# Mutating a minibinder against the response regulator Rcp1

Target, response regulator Rcp1 from Pirellulaceae (possibly one domain of it): MKISNAVVLLVEDNADDAYLTSVGFKRSDHDVTLHHVSNGEQCMEFLRKKGRFVDAPTPDIVLLDLNMPVMDGREVLAEISQDERLRRIRLLVLTTSDSPQDLAIAYEHGCASYIVKPFDLHDLQHTVDQICDYWFDITSLPTKA

Starting minibinder, 63 residues: SLRNGILFERLKDTVKELMREYGMSKERTRRYGRRVIARMPVSPEMRRELREYLEEVLEEFSQ

A model of the two together, with the target as the first chain:
Amino acid sequence: MKISNAVVLLVEDNADDAYLTSVGFKRSDHDVTLHHVSNGEQCMEFLRKKGRFVDAPTPDIVLLDLNMPVMDGREVLAEISQDERLRRIRLLVLTTSDSPQDLAIAYEHGCASYIVKPFDLHDLQHTVDQICDYWFDITSLPTKA
Amino acid sequence: SLRNGILFERLKDTVKELMREYGMSKERTRRYGRRVIARMPVSPEMRRELREYLEEVLEEFSQ
Repeated sequence: MKISNAVVLLVEDNADDAYLTSVGFKRSDHDVTLHHVSNGEQCMEFLRKKGRFVDAPTPDIVLLDLNMPVMDGREVLAEISQDERLRRIRLLVLTTSDSPQDLAIAYEHGCASYIVKPFDLHDLQHTVDQICDYWFDITSLPTKA
Repeated sequence: SLRNGILFERLKDTVKELMREYGMSKERTRRYGRRVIARMPVSPEMRRELREYLEEVLEEFSQ
């Protein structure tokens, strides 16, 4: 059964990548509400519902880039993994990094998937479709608080 | 020459889609295209050819 009104948090500092990813979600067959933040500090404020994010919804999944200014995705992974409530959120790494070290650390901190961004636009759109099909059609997700 | 390969064809299709379907500006499309080319597993010579081709294609699909 497809999930109605899925909530995705995209953590991506590159405006063009964020835009193209967002269009991918908009073009999918899934009803997705996409939120976007541009660094790890904003990500943590969103997830903790702090400041301007006090009314933020709890995401069904988080799409996290590793290479970001201010607070990078590796720091976000570590901080989320140590938080009893936040570590339950499905965190998917979506990054240009194909480093075996980054891959190992991400899974060590409990990411649900590690996805290397394809360089081609059509493959990126396909990746977004596959994320939506798997996480919102195939899997069962717990009820959010 | 080198411009008859699959990577050149994919680059042209990407530029066309970004500008015509996604409505991206020439400058945004150039920036994205250069990042795509930088990540391609190609020789330095092929990378230079692809960057030159990107400029030609940008002119073809812009007004």

The site on the target had a nonpolar middle formed by Tyr19, Leu20, Val23, Phe119 and Leu121. Around it lay the acidic Asp16, Asp17, Asp120 and Asp123, the basic Arg27, and a loop running through Lys117 and Pro118. The binder met this surface with its first two helices and nearby loops.

Nothing here was measured: the structures were modelled, and every effect on binding was judged from how a structure prediction model rated the interface. A script chose the mutations, each time building on the running best.

## 1. Arg10 to Leu and Tyr32 to Asp

This pair was disfavored by the calculation and was dropped. In the starting binder, Arg10 on helix 1 formed a salt bridge with target Asp123, and Tyr32 on helix 2 rested against target Leu20. The candidate could not be placed reliably. Losing a charge pair or putting an acid beside a leucine could each have hurt, but the two effects could not be separated.

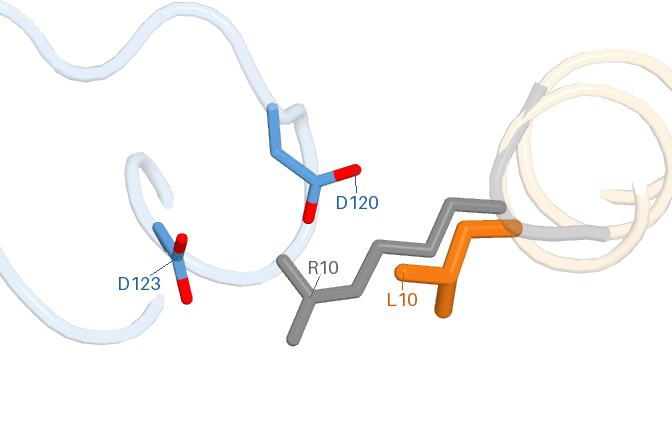
Arg10 to Leu near target Asp120 and Asp123, overlaid on the earlier design's pose, with the old side chain gray, the new one orange and target residues blue. Dashes in these pictures mark polar contacts in a single prediction; the description keeps to bonds found in a majority of the models.

## 2. Pro44 to Glu

Predicted affinity was essentially unchanged, so the proline stayed. Neither side chain at this helix 3 position made lasting contact with the target, which probably explains the indifference.

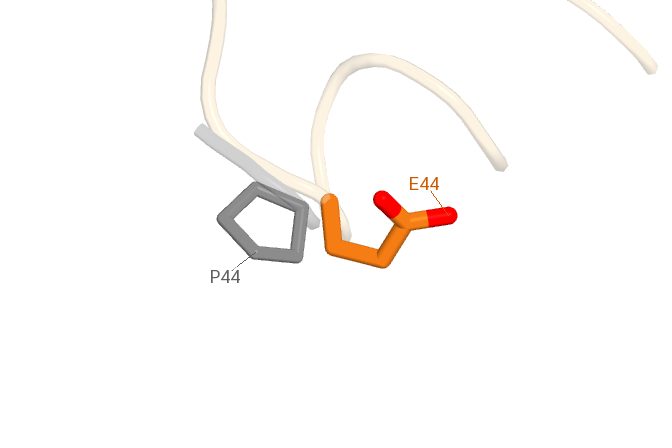
Pro44 to Glu, with no target residue near enough to draw.

## 3. Met40 to Leu

Leucine was inferior by the score and was not kept. Binder Met40, in the loop after helix 2, lay against target Phe119, and with leucine the binding mode became uncertain. Both are hydrophobic, but the flexible, unbranched methionine may have fitted the ring better.

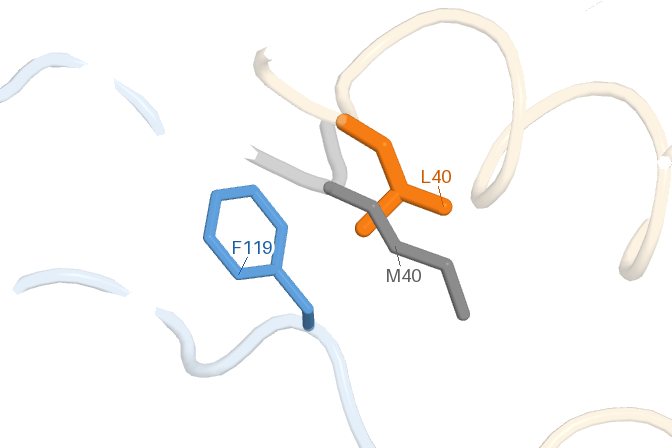
Met40 to Leu beside target Phe119.

## 4. Val36 to Ser

This mutation was predicted to boost binding, and the candidate became the running best. On binder helix 2, valine had made nonpolar contact with target Phe119, whereas serine hydrogen-bonded to that residue's backbone. A small hydroxyl side chain seemed well suited to reaching a main-chain group in close quarters.

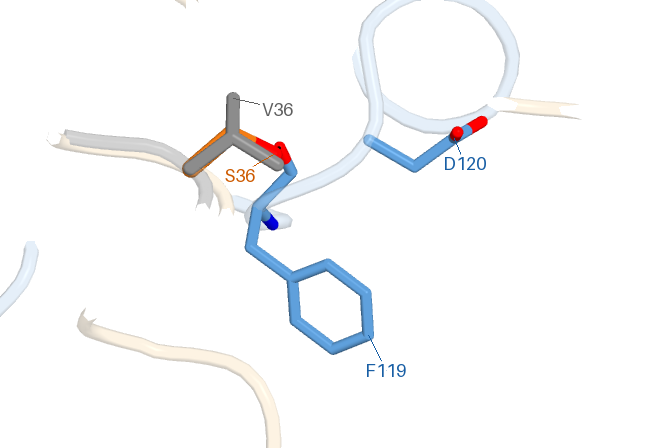
Val36 to Ser next to target Phe119 and Asp120.

## 5. Arg39 to Lys

Predicted affinity decreased sharply, and arginine was retained. From binder helix 2, Arg39 had touched target Thr96 and Phe119 and hydrogen-bonded to the backbone of Lys117 and Pro118. The lysine candidate had no dependable placement. Since the charge was conserved, the likely loss was arginine's flat guanidinium group, which can donate hydrogen bonds to several carbonyls at once.

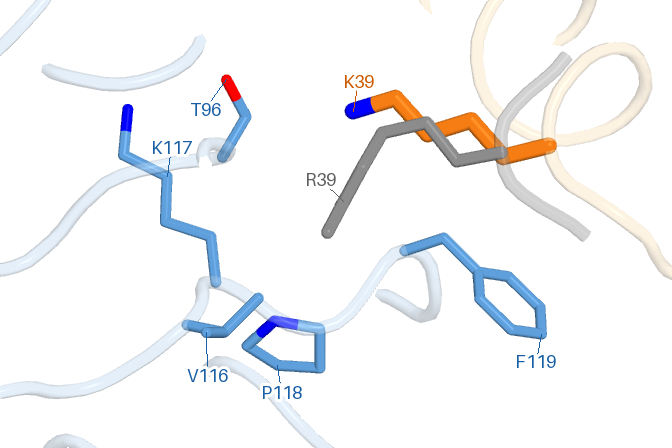
Arg39 to Lys among target Thr96, Val116, Lys117, Pro118 and Phe119.

## 6. Arg28 to Asn

The calculation disfavored asparagine, leaving the running best as it was. Binder Arg28 on helix 2 had formed a salt bridge with target Asp16, which the shorter, neutral side chain only grazed. That lost charge pair was the probable cost.

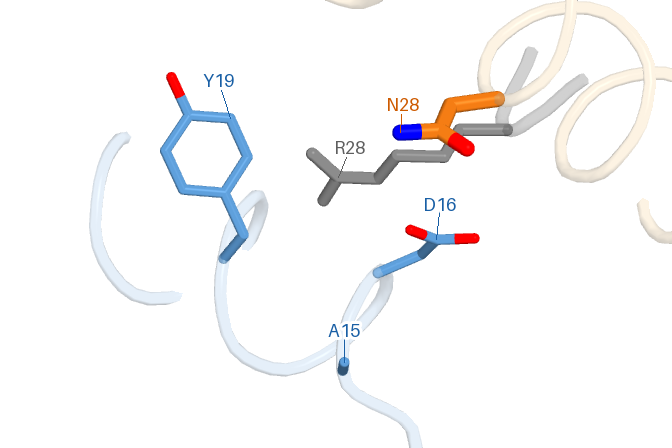
Arg28 to Asn near target Ala15, Asp16 and Tyr19.

## 7. Arg10 to Lys and Met40 to Leu

Together these were predicted to diminish binding greatly, and neither was adopted. In the running best, binder Arg10 bridged to both Asp120 and Asp123 of the target, while Met40 lay on Phe119. The model could not settle on a position for the candidate. The leucine had already been disfavored alone, so the drop could not be pinned on the lysine.

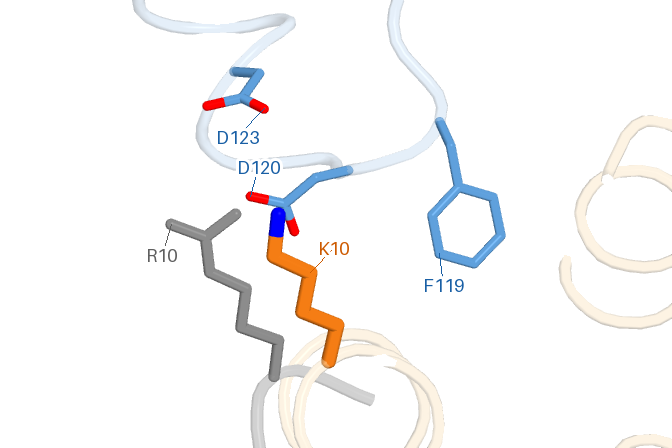
Arg10 to Lys near target Phe119, Asp120 and Asp123.

## 8. Thr14 to Asn and Gly33 to Met

Predicted affinity increased, and both mutations were carried forward. On binder helix 1, Thr14 had simply touched target Leu121. Asparagine kept that contact and added hydrogen bonds to Asp120 and the Leu121 backbone. Elsewhere, binder Glu21 gained a backbone hydrogen bond to target Arg27, and Tyr22 gained contact with Leu121.

Position 33 on helix 2 had no persistent target contact either way, although replacing glycine can steady a helix. The amide's new bonds offered the more visible explanation, but neither mutation was tested alone.

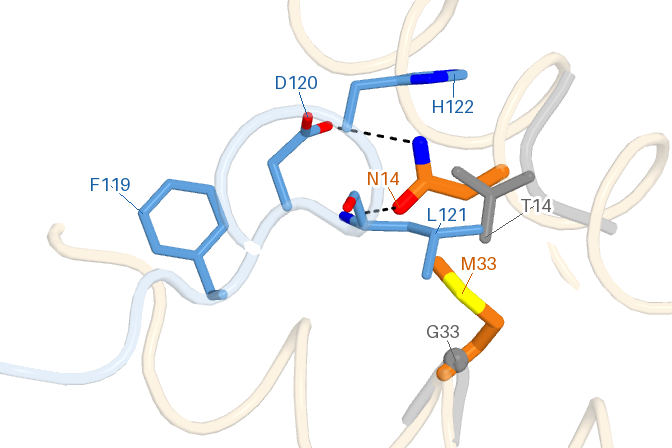
Thr14 to Asn and Gly33 to Met, with target Phe119, Asp120, Leu121 and His122.

## 9. Arg31 to Glu

The score hardly moved, and the mutation was not kept. Binder Arg31 on helix 2 had paired with target Asp16, while glutamate found no steady partner. Binder Met24 shifted from target Tyr19 to Asp16, Ser36 gained contact with Phe119, and Glu21 lost its bond to Arg27. The salt bridge appeared dispensable, perhaps because Arg28 still served the same aspartate.

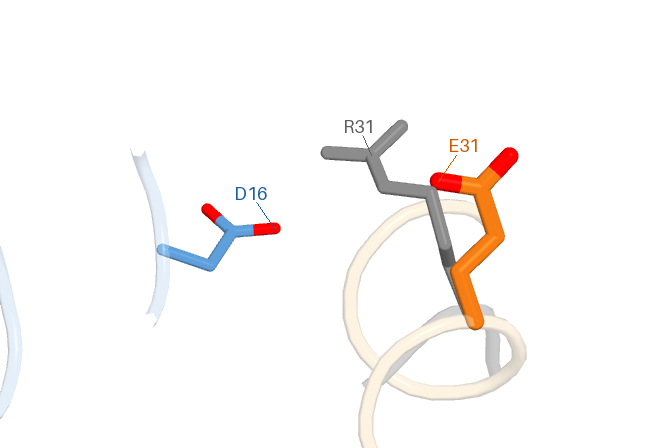
Arg31 to Glu near target Asp16.

## 10. Tyr22 to Lys

Lysine was strongly disfavored by the calculation and was discarded. Binder Tyr22 on helix 1 had touched target Tyr19, Leu20, Val23, Arg27, Leu121 and Gln125, with hydrogen bonds to Arg27, Gln125 and, through its backbone, Tyr19. No reliable arrangement emerged with lysine. A positive charge was probably unwelcome in a largely nonpolar patch bordered by an arginine.

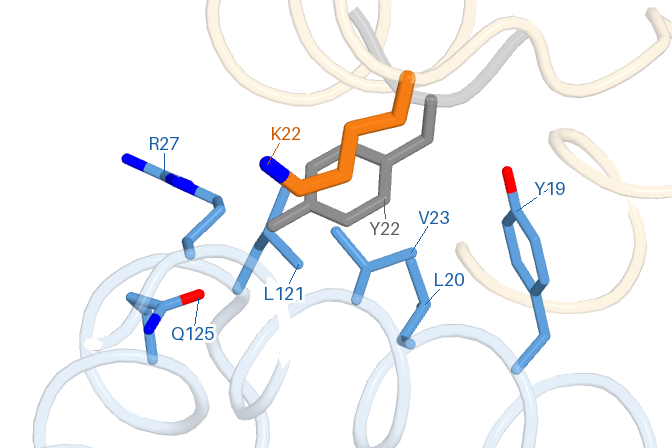
Tyr22 to Lys among target Tyr19, Leu20, Val23, Arg27, Leu121 and Gln125.

## 11. Asn14 to His

This candidate was far inferior by the score, so asparagine remained. Binder Asn14 had hydrogen-bonded to target Asp120 and the Leu121 backbone, and histidine left the complex poorly defined. The bulkier ring may have been unable to reproduce the amide's geometry so near the target's main chain.

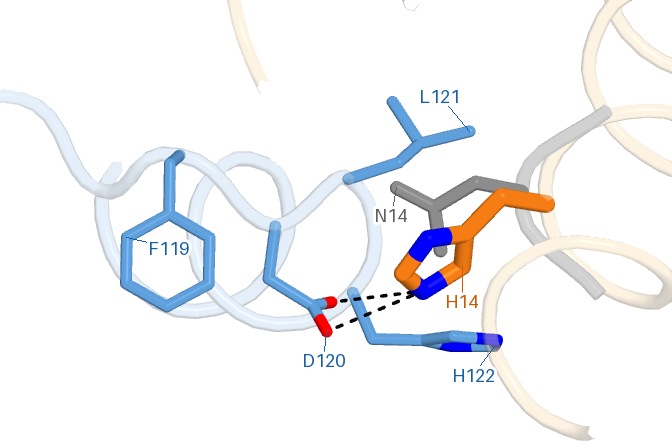
Asn14 to His near target Phe119, Asp120, Leu121 and His122.

## 12. Tyr22 to Leu

The calculation favored leucine, making this the new running best. Of the tyrosine's many contacts, only that with target Val23 remained. Binder Glu17 gained a salt bridge to target Arg27 and traded its hydrogen bond to His122 for simple contact, while Glu21 lost its backbone bond to Arg27.

The tyrosine's hydrogen bonds were thus not required. Taken with the lysine result, this suggested that the position needed nonpolar character, and that a smaller side chain may have let Arg27 pair with Glu17.

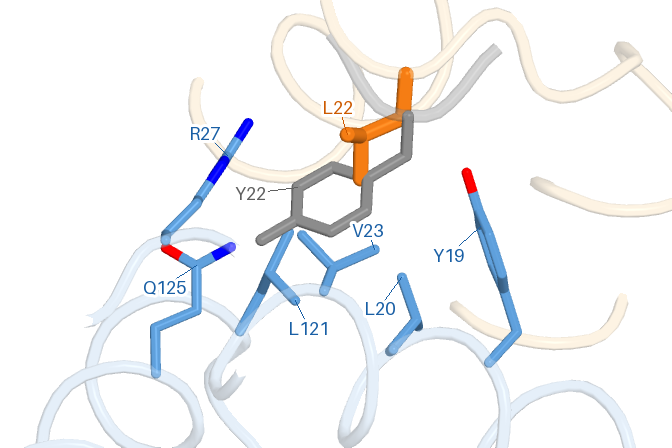
Tyr22 to Leu among target Tyr19, Leu20, Val23, Arg27, Leu121 and Gln125.

## 13. Leu11 to Val

No clear change in binding was predicted, and leucine was left in place. Although it sat on binder helix 1, this position did not consistently touch the target with either residue, so trimming it presumably mattered little.

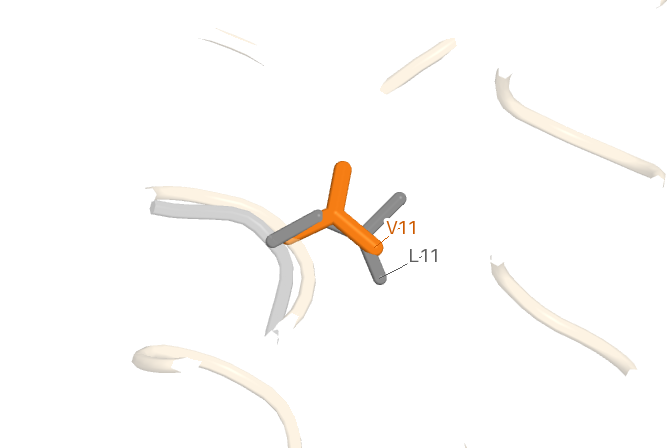
Leu11 to Val, with no target residue within drawing range.

## 14. Arg10 to Gln and Glu17 to Phe

Predicted affinity decreased with this pair, which was set aside. Binder Gln10 touched target Phe119 and Asp120 but lacked arginine's salt bridges to Asp120 and Asp123. Phe17 lay against target Arg27, Leu121, His122 and Gln125, without glutamate's bridge to Arg27, which binder Glu21 took up.

Binder Asn14 swapped its hydrogen bond to Asp120 for one to the Phe119 backbone, Ser36 lost its bond to that backbone, and Arg35 lost one to the target's Asn14. Binder Asp13 also came close to the like-charged Asp120. The polar network looked disturbed, but this candidate could not apportion the blame.

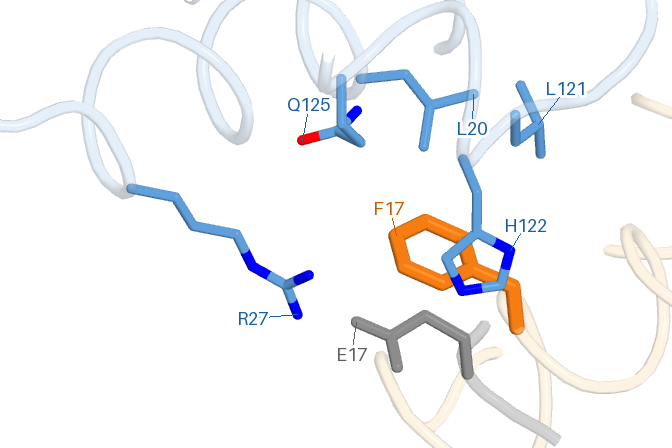
Glu17 to Phe with target Leu20, Arg27, Leu121, His122 and Gln125.

## 15. Met40 to Leu

On the current running best, this mutation was predicted to diminish binding severely, and methionine stayed. Binder Leu40 touched target Phe119 just as Met40 had, so the contacts did not explain the drop. A preference for methionine's shape remained plausible, as every candidate carrying this leucine had fared worse.

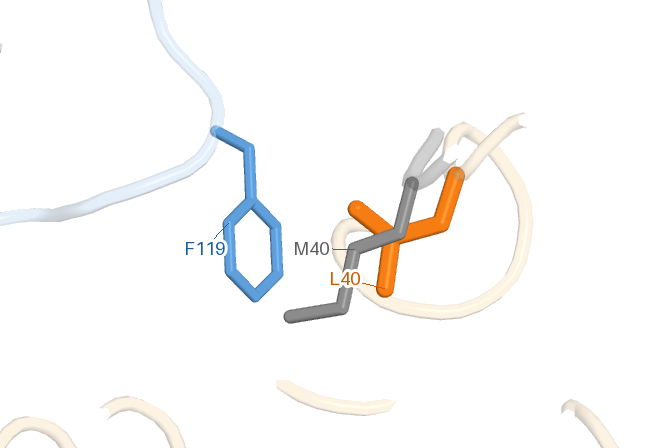
Met40 to Leu next to target Phe119.

## 16. Ser36 to Tyr

A large decrease in predicted affinity ruled this candidate out. Tyrosine touched target Phe119 and Asp120 and hydrogen-bonded to the latter, but gave up serine's bond to the Phe119 backbone. Binder Asn14 also lost its packing against target Leu121, and Arg39 its bond to the Pro118 backbone. The big ring probably pushed its neighbors out of position.

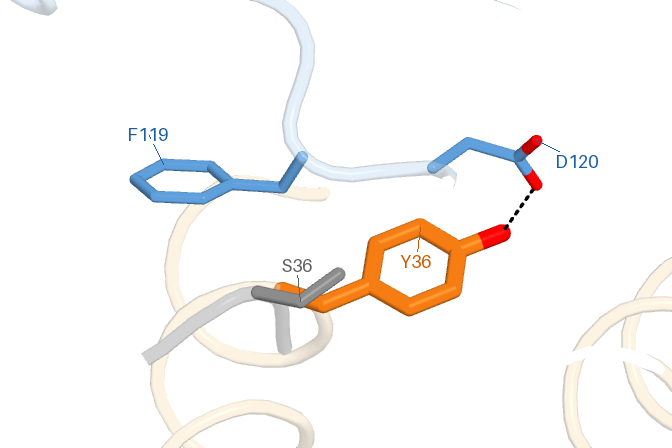
Ser36 to Tyr against target Phe119 and Asp120.

## 17. Glu21 to Asp

The two acids scored about equally, and glutamate was retained. From binder helix 1, each only brushed target Arg27, so shortening the side chain apparently had little to disrupt.

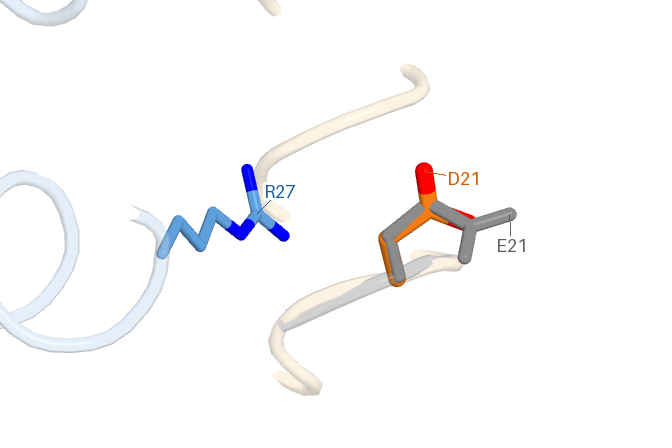
Glu21 to Asp near target Arg27.

## 18. Glu17 to Phe

Made alone, this mutation was inferior by the score and was not adopted. Binder Phe17 kept contact with target Leu121 and His122 and reached Gln125, but could only lean on Arg27 where glutamate had formed a salt bridge. Binder Glu21 paired with Arg27 instead, seemingly without making up the loss. The phenylalanine therefore sufficed to lower predicted affinity without any change at Arg10.

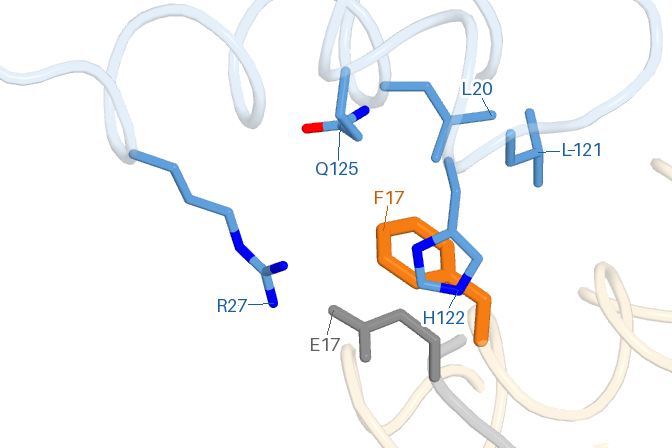
Glu17 to Phe among target Leu20, Arg27, Leu121, His122 and Gln125.

## The overall best design

Candidate 12 finished on top, carrying Thr14 to Asn, Tyr22 to Leu, Gly33 to Met and Val36 to Ser. It was far superior to the start by the score, and its interface was predicted with confidence.

Final sequence: SLRNGILFERLKDNVKELMRELGMSKERTRRYMRRSIARMPVSPEMRRELREYLEEVLEEFSQ

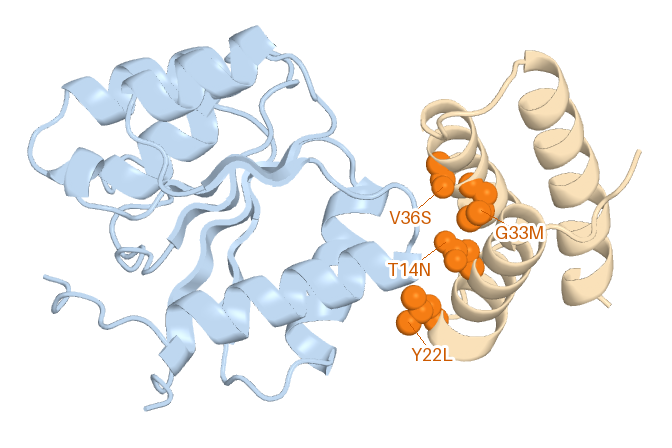
The whole final complex, with the target pale blue, the binder pale orange and side chains that differ from the start as orange spheres.

## What this target wants from a binder

The predictions favored precise hydrogen bonding along the target stretch from Lys117 to Leu121. On the binder, that meant arginine at 39, a small serine at 36 and asparagine at 14, though the asparagine's gain was shared with Met33. They also favored methionine at 40 against target Phe119 and a compact hydrophobe at 22 against Val23.

At the edges, the calculation preferred complementary charges: binder Arg28 for target Asp16, and Glu17 for Arg27. Binder Arg10 looked worth keeping opposite Asp120 and Asp123, but was never mutated alone. Binder Leu18, Met24, Tyr32, Arg35 and Pro41 also lined the interface without individual tests, while positions 11, 21, 31 and 44 each tolerated the one substitution tried.

The predictions argued against bulky rings at 14 and 36, phenylalanine at 17, lysine at 22 or 39, asparagine at 28 and leucine at 40. On this surface, neither a chemically conservative swap nor a wider spread of contacts guaranteed better predicted binding.